# Reshaping a nanobody against tRNA pseudouridine synthase A

Our target was tRNA pseudouridine synthase A from Spiroplasma: MYYYLFTIQYDGTDFCGWAKQKGQPTIQGELELAISRVARNSVFRVVGASKTDSGVHAFDQKAWIELNFQPNVEGFLKALNRSLPLGIQVTNVEEISKDFRVRNCKEKTYEYKINLGQNNVFENRFYYLPKKALDLDKLKESLGLFVGTHDFFNFSGLKTEEKEMIETLRTINSIESDLNDDIFKITFKAKGFIRYQIRMIIGACLAYSLDKIDLDKIKRVLNLEEDKMPFIANPEGLMLKKIKY

The starting nanobody, numbered sequentially along its chain, was: EVQLLESGGGEVQPGGSLRLSCAASGFTLSSAHNSWYRQAPGKQREWVSTIGRGGRTFYAESVKGRFTISRDNAKNTLYLQMSSLRAEDTAVYYCAALGVYSPDEDFIELSELNYWGQGTLVTVKP

The two are predicted to dock like this:
Amino acid sequence: MYYYLFTIQYDGTDFCGWAKQKGQPTIQGELELAISRVARNSVFRVVGASKTDSGVHAFDQKAWIELNFQPNVEGFLKALNRSLPLGIQVTNVEEISKDFRVRNCKEKTYEYKINLGQNNVFENRFYYLPKKALDLDKLKESLGLFVGTHDFFNFSGLKTEEKEMIETLRTINSIESDLNDDIFKITFKAKGFIRYQIRMIIGACLAYSLDKIDLDKIKRVLNLEEDKMPFIANPEGLMLKKIKY
Amino acid sequence: EVQLLESGGGEVQPGGSLRLSCAASGFTLSSAHNSWYRQAPGKQREWVSTIGRGGRTFYAESVKGRFTISRDNAKNTLYLQMSSLRAEDTAVYYCAALGVYSPDEDFIELSELNYWGQGTLVTVKP
Repeated sequence: MYYYLFTIQYDGTDFCGWAKQKGQPTIQGELELAISRVARNSVFRVVGASKTDSGVHAFDQKAWIELNFQPNVEGFLKALNRSLPLGIQVTNVEEISKDFRVRNCKEKTYEYKINLGQNNVFENRFYYLPKKALDLDKLKESLGLFVGTHDFFNFSGLKTEEKEMIETLRTINSIESDLNDDIFKITFKAKGFIRYQIRMIIGACLAYSLDKIDLDKIKRVLNLEEDKMPFIANPEGLMLKKIKY
Repeated sequence: EVQLLESGGGEVQPGGSLRLSCAASGFTLSSAHNSWYRQAPGKQREWVSTIGRGGRTFYAESVKGRFTISRDNAKNTLYLQMSSLRAEDTAVYYCAALGVYSPDEDFIELSELNYWGQGTLVTVKP
């Protein structure tokens, strides 16, 4: 068996997330179909570094690929990209050992883009365009609450029964923001995130910036004094930007 | 009230054609992935086709080249054009809208928003 690390970019708009699902178009599913078409009768496995939600994008998704043959890497990459939908591209293939742990990374970087200016019809698949004016000072203030180590269960899509199998005590290394050319960009860095975590954090901060909730509500939910935050940000603004090993 | 209402089913000879329609009310179809599923008697429901939020289309291998999914945003209606029909295409066909969120809200509530129609029967005569 031969082992490769794929670097994959995708526009998530038309896909039901990364993870293969029965009878739905997913990034992993399309990649596996492309491998089957290019390498007929091959045996292979695909393991993604990060499971991105429906509609979420990636610049730097990584996948561990096990193949029962040794391809010509350049030709294989070209053939795969011809077979993939235009919204998915493999940008790099490198040899790795069997023991490479694709999900054991040092840090993942996600970016969430909010367009505070005029809609750009050529870019609007990759940012969130708000319908109401946002209070950026409130948005920045509330984002700061989530830096560091917290139990993020109530800022996750996990059910109570799933909590026993999945660690919810997580550390967010940094949440930084900048505004450039009317694009407000929020950058999250952590070793890993749980289901819906980033989008629920942003959803809460958006709700606060729109005066739908107060800051104390966010603090109480984060301290597990109240049930799950009921808001989740739209996925089109979210992109997996970098995975660092 | 959110509803998906399928129509256009019926009986057809092998090799014939039908066009299924799914009219949506209470939400905008293009805010979600829109799919057709089918279920033959005694079988599990199977996926047929999807048109994504961005308009890309996807087809099950068993229908590729014979079925065409489309969406008319002005009429808020999903279509499945079926041609070269075979006996194995006999099933109840269901319209689905998956991952619906309101384009008029700045965020989605944390409930999974998936809607299903009641189905329309397609019978391909032996």

Every structure and outcome here came from computation, and none was measured in an experiment.

## Round 1: N34T

We began with N34T in the binder's CDR1, and predicted affinity was lower. Asn34 had made no lasting contact with the target, and the variant could not be placed reliably, so the contacts offered no explanation. The starting design remained the parent sequence.

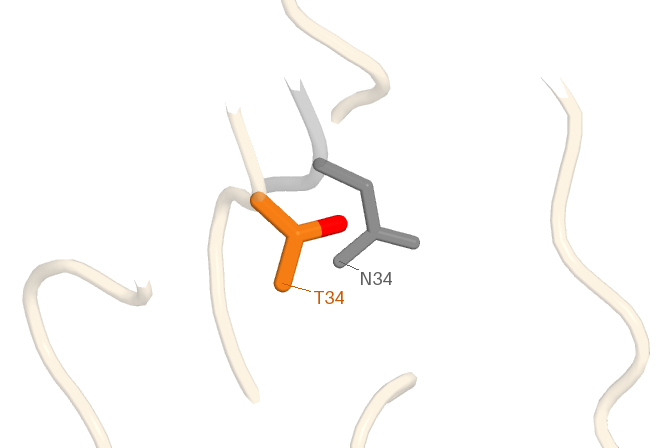
N34T, with no target residue near enough to draw; in the close-ups, old side chains are gray, new ones orange and target residues blue. Here and below, any dashes link polar atoms that lie close in one sampled model; some don't hold up in repeat predictions, and the text doesn't count them.

## Round 2: T50D and G52Q

Next came T50D and G52Q in CDR2, which gave much lower predicted affinity. Thr50 had rested against the target's Pro25, while Gly52 grazed its Asp14. No dependable binding geometry emerged. A charge beside the nonpolar proline ring may have been costly, or glutamine may have lacked room.

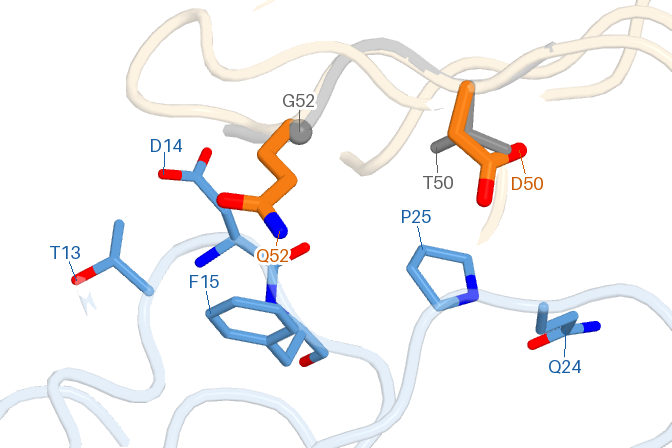
T50D and G52Q, overlaid on the parent's pose, near target Asp14, Phe15 and Pro25.

## Round 3: H33I and F58M

With H33I in CDR1 and F58M in CDR2, predicted affinity was lower. His33 had lain against target Asp14, Phe15 and Cys16, hydrogen bonding to Ser54 and the Phe15 backbone. The binder's Phe58 had covered target Asp14, Phe15, Pro25 and Glu30.

The variant's placement was uncertain. Still, an isoleucine side chain cannot hydrogen bond and methionine has no flat ring, so either loss could have mattered.

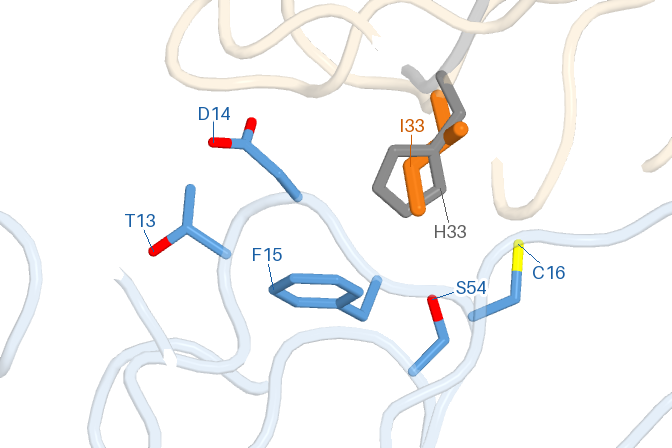
H33I beside target Asp14, Phe15, Cys16 and Ser54.

## Round 4: F58H and L110V

Pairing F58H in CDR2 with L110V in CDR3 sent predicted affinity far lower. Leu110 had nestled among the target's Tyr196, Met200, Pro230 and Ile232, with a backbone hydrogen bond to Pro230. With no trustworthy complex to inspect, we could only infer that valine was too short for this hydrophobic patch, or histidine too polar for the surface around target Phe15 and Pro25.

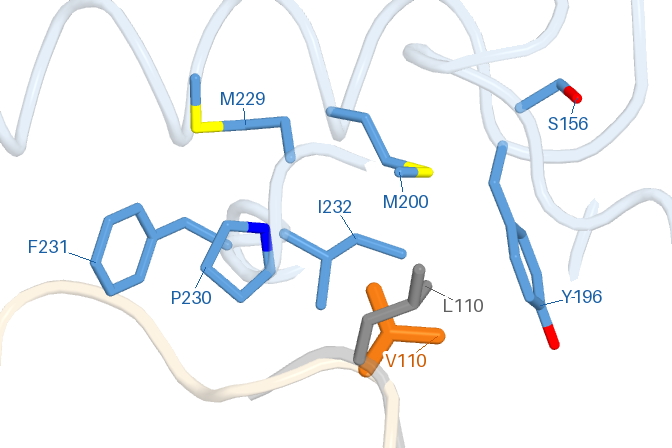
L110V among target Tyr196, Met200, Pro230 and Ile232.

## Round 5: R53P and E109Y

This round combined R53P in CDR2 with E109Y in CDR3, and predicted affinity was much higher. Arg53 had used its backbone to hydrogen bond to target Asp14; proline instead sat against Thr13. Glu109 had only brushed target Pro230, whereas tyrosine settled onto Phe231.

Elsewhere, the binder's His33 gained a hydrogen bond to the target's Thr13 backbone, and binder Arg56 was no longer near the like charge of target Arg125. Proline may have steadied its loop while tyrosine added aromatic packing, but their contributions could not be separated. Both replacements entered the parent sequence.

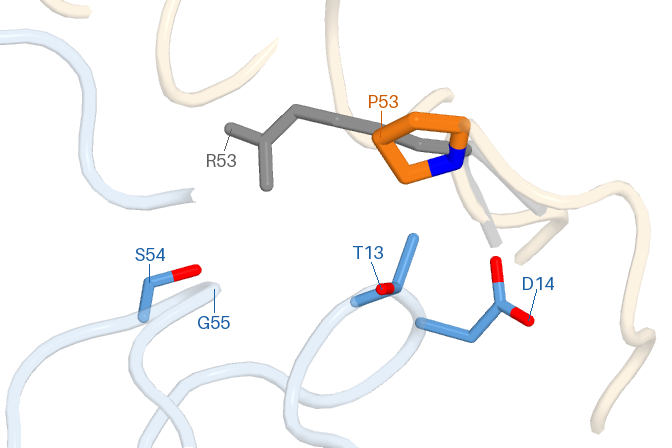
R53P near target Thr13, Asp14 and Ser54.

## Round 6: G52I and G55P

Replacing CDR2 glycines through G52I and G55P left predicted affinity far below that of the new parent sequence. Gly52 had lightly touched target Asp14, and the Gly55 backbone had hydrogen bonded to it. The variant found no convincing pose. Isoleucine may have crowded the turn, or proline, which restricts the backbone and lacks an amide hydrogen, may have disrupted it.

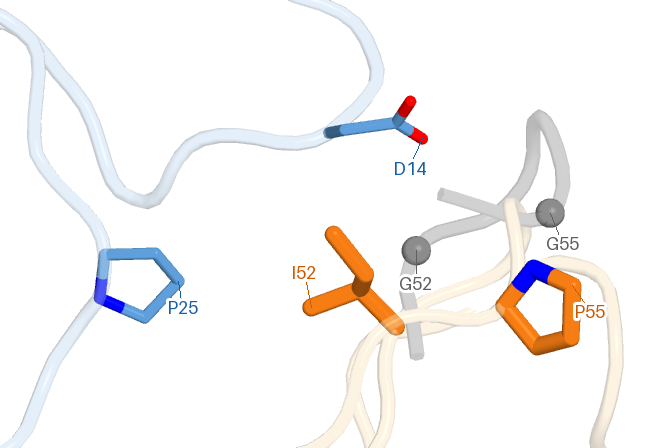
G52I and G55P beside target Asp14 and Pro25.

## Round 7: D106T and Y109R

In CDR3, D106T and Y109R together lowered predicted affinity. Asp106 had hydrogen bonded to target Tyr128 and to the backbone of Lys131 and Lys132. Threonine touched Leu210 and bonded to Tyr128 through its own backbone, but lost the links to the lysines.

Meanwhile, Arg109 gave up tyrosine's packing on target Phe231 and scarcely reached Pro230. Either loss could have explained the decline, and neither replacement was kept.

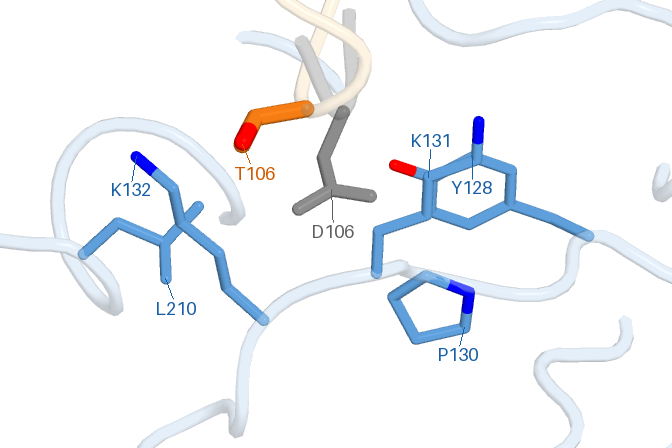
D106T with target Tyr128, Lys131, Lys132 and Leu210.

## Round 8: S102A and Y109P

Staying in CDR3, S102A with Y109P made predicted affinity much lower. Ser102 had made only glancing contact with target Lys131, while Tyr109 had leaned on Phe231. The new complex was too uncertain to read. Proline removed the aromatic ring and may have distorted the neighboring backbone pairing with the target, although a cost from alanine could not be excluded.

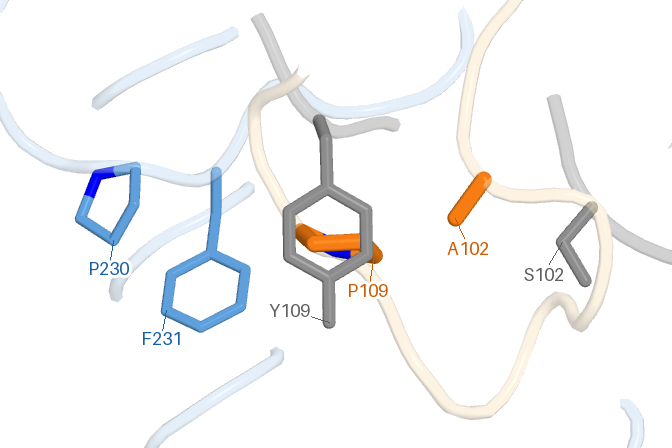
Y109P and S102A, with target Pro230 and Phe231.

## Round 9: H33F and T50S

For H33F in CDR1 plus T50S in CDR2, predicted affinity came out far lower. Phe33 packed against target Asp14, Cys16 and Pro25, but lacked histidine's hydrogen bonds to the Thr13 and Phe15 backbone. Ser50, without threonine's methyl group, hardly reached target Pro25, and the binder's framework Trp47 lost its contact there too. Both polar anchoring and nonpolar packing appeared to suffer.

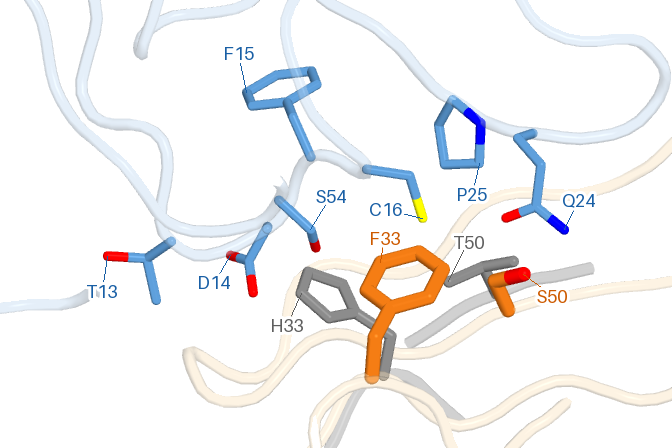
H33F and T50S near target Thr13, Asp14, Phe15, Cys16 and Pro25.

## Round 10: H33L and F107I

H33L in CDR1 and F107I in CDR3 yielded lower predicted affinity. Leu33 still touched target Asp14 and Cys16, but histidine's hydrogen bonds were again missing. Ile107 preserved phenylalanine's contacts with target Ala207, Lys212 and Phe231, and added Leu210. That made position 33 the likelier source of the loss, though the pairing left this unproven.

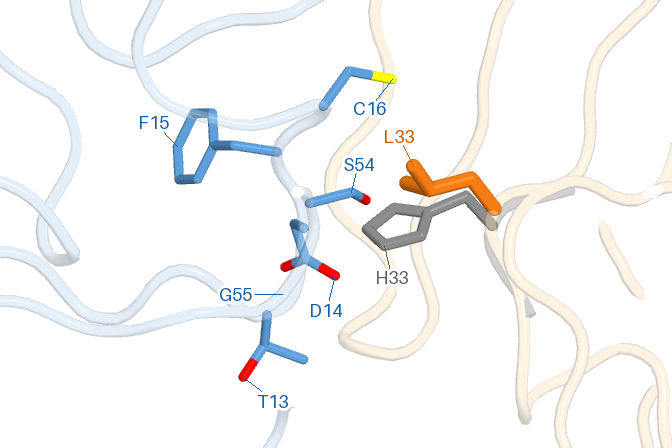
H33L beside target Thr13, Asp14, Phe15 and Cys16.

## Round 11: P103Q

The single CDR3 replacement P103Q lowered predicted affinity. Proline and glutamine both merely skimmed target Lys131, so the contacts did not account for the difference. Perhaps proline had helped hold the loop in shape.

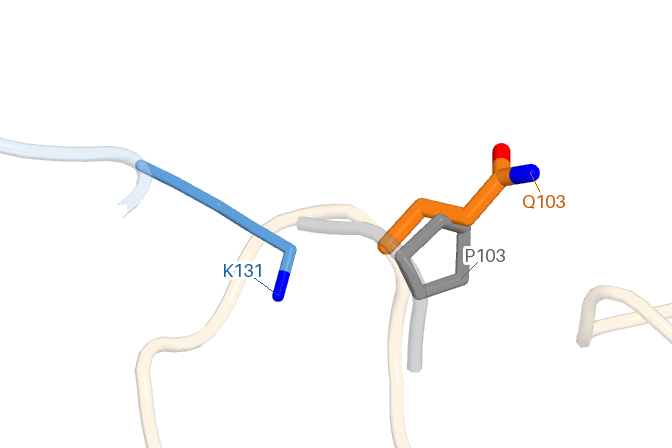
P103Q next to target Lys131.

## Round 12: F107N

After F107N alone in CDR3, predicted affinity was much lower. Phe107 had fitted against target Ala207, Lys212 and Phe231. Asparagine left that patch for Tyr128 and Lys131, making a backbone hydrogen bond to Tyr128. Those contacts apparently could not make up for the lost hydrophobic packing, and the parent sequence from round 5 stood.

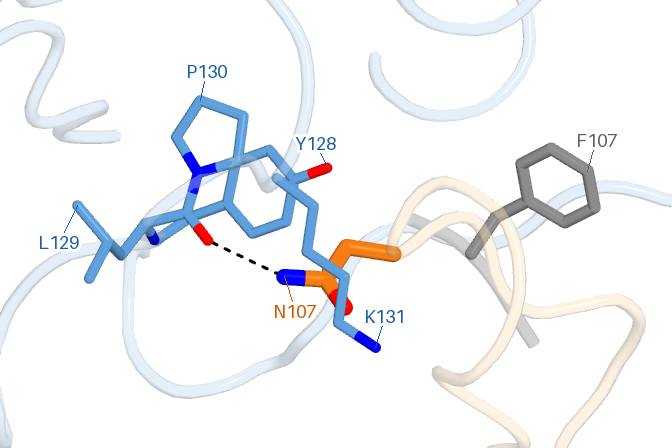
F107N, with the parent overlaid on the new pose, near target Tyr128, Pro130 and Lys131.

## Round 13: N34T and L98E

N34T returned in CDR1, now alongside L98E in CDR3, and predicted affinity was higher. Position 34 still made no persistent target contact. Leu98 had barely met target Gln24, whereas glutamate hydrogen bonded to Ser54, which the binder's His33 now packed against. Binder Leu110 traded contacts with target Tyr196 and Met200 for Ile232.

Because N34T alone had lowered predicted affinity in an earlier background, glutamate seemed the likelier contributor, though the two may have cooperated. Both joined the parent sequence.

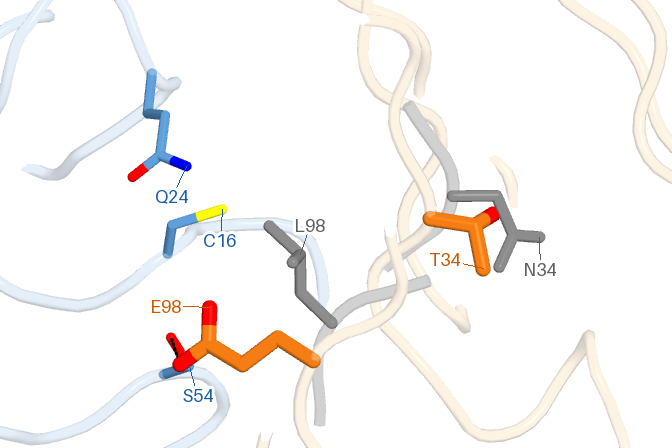
L98E and N34T, with target Cys16, Gln24 and Ser54.

## Round 14: Y101R

With Y101R in CDR3, predicted affinity moved higher. Tyr101 had rested on target Lys131 and Asn234. Arginine kept the Asn234 contact and formed a salt bridge with Glu236.

Nearby, binder Asp104 gained salt bridges to target Lys132 and Lys212, while some hydrogen bonds disappeared, including that from binder Asp106 to target Tyr128. Better charge matching along the loop plausibly outweighed those losses, and the replacement was kept.

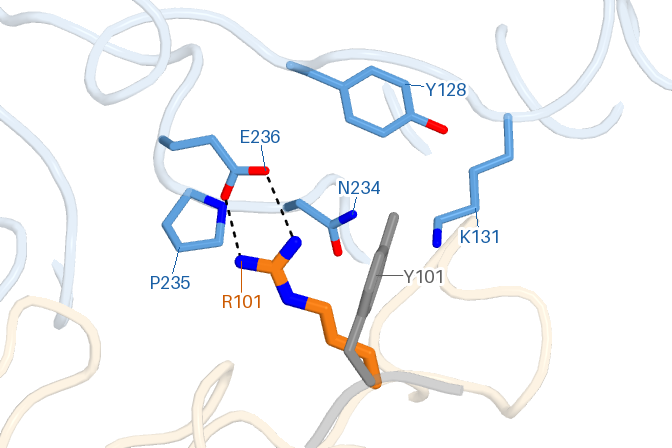
Y101R near target Lys131, Asn234 and Glu236.

## What the predictions favored

The best design carried N34T, R53P, L98E, Y101R and E109Y, and its predicted affinity was far higher than at the start.

Its sequence was: EVQLLESGGGEVQPGGSLRLSCAASGFTLSSAHTSWYRQAPGKQREWVSTIGPGGRTFYAESVKGRFTISRDNAKNTLYLQMSSLRAEDTAVYYCAAEGVRSPDEDFIYLSELNYWGQGTLVTVKP

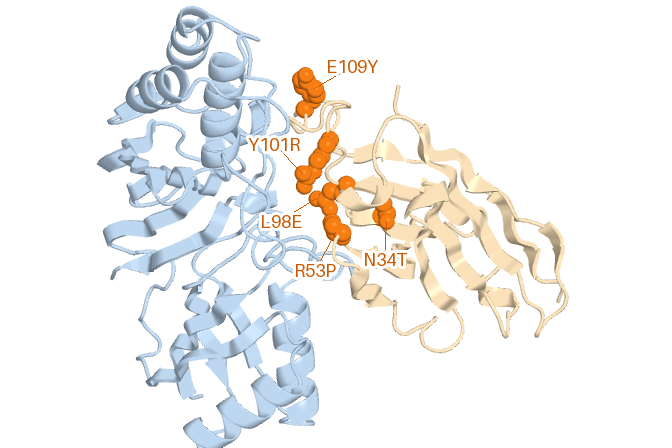
The final complex, with the target pale blue, the binder pale orange and side chains that differ from the start as orange spheres.

So what did this target want? Around its Thr13 to Cys16 loop, Pro25 and Ser54, the predictions favored a binder combining hydrogen bonding from His33 and Glu98 with packing from Trp47, Thr50, Pro53 and Phe58. Glycines at binder positions 52 and 55 appeared to suit the turn beside target Asp14.

Around target Ala207 and Pro230 to Ile232, they favored large hydrophobic or aromatic side chains, supplied by the binder's Phe107, Tyr109 and Leu110, with backbone pairing from Ile108 and Leu110. They also favored complementary charges: binder Arg101 facing target Glu236, and acidic residues at binder positions 104 to 106 facing target Lys131, Lys132 and Lys212.

The clearest things to avoid were a small polar residue at binder position 107 and glutamine in place of Pro103. The predictions also disfavored nonpolar replacements for His33, bulk or proline at those CDR2 glycines, and replacements for Thr50, Phe58 or Tyr109, although that evidence came entirely from paired changes.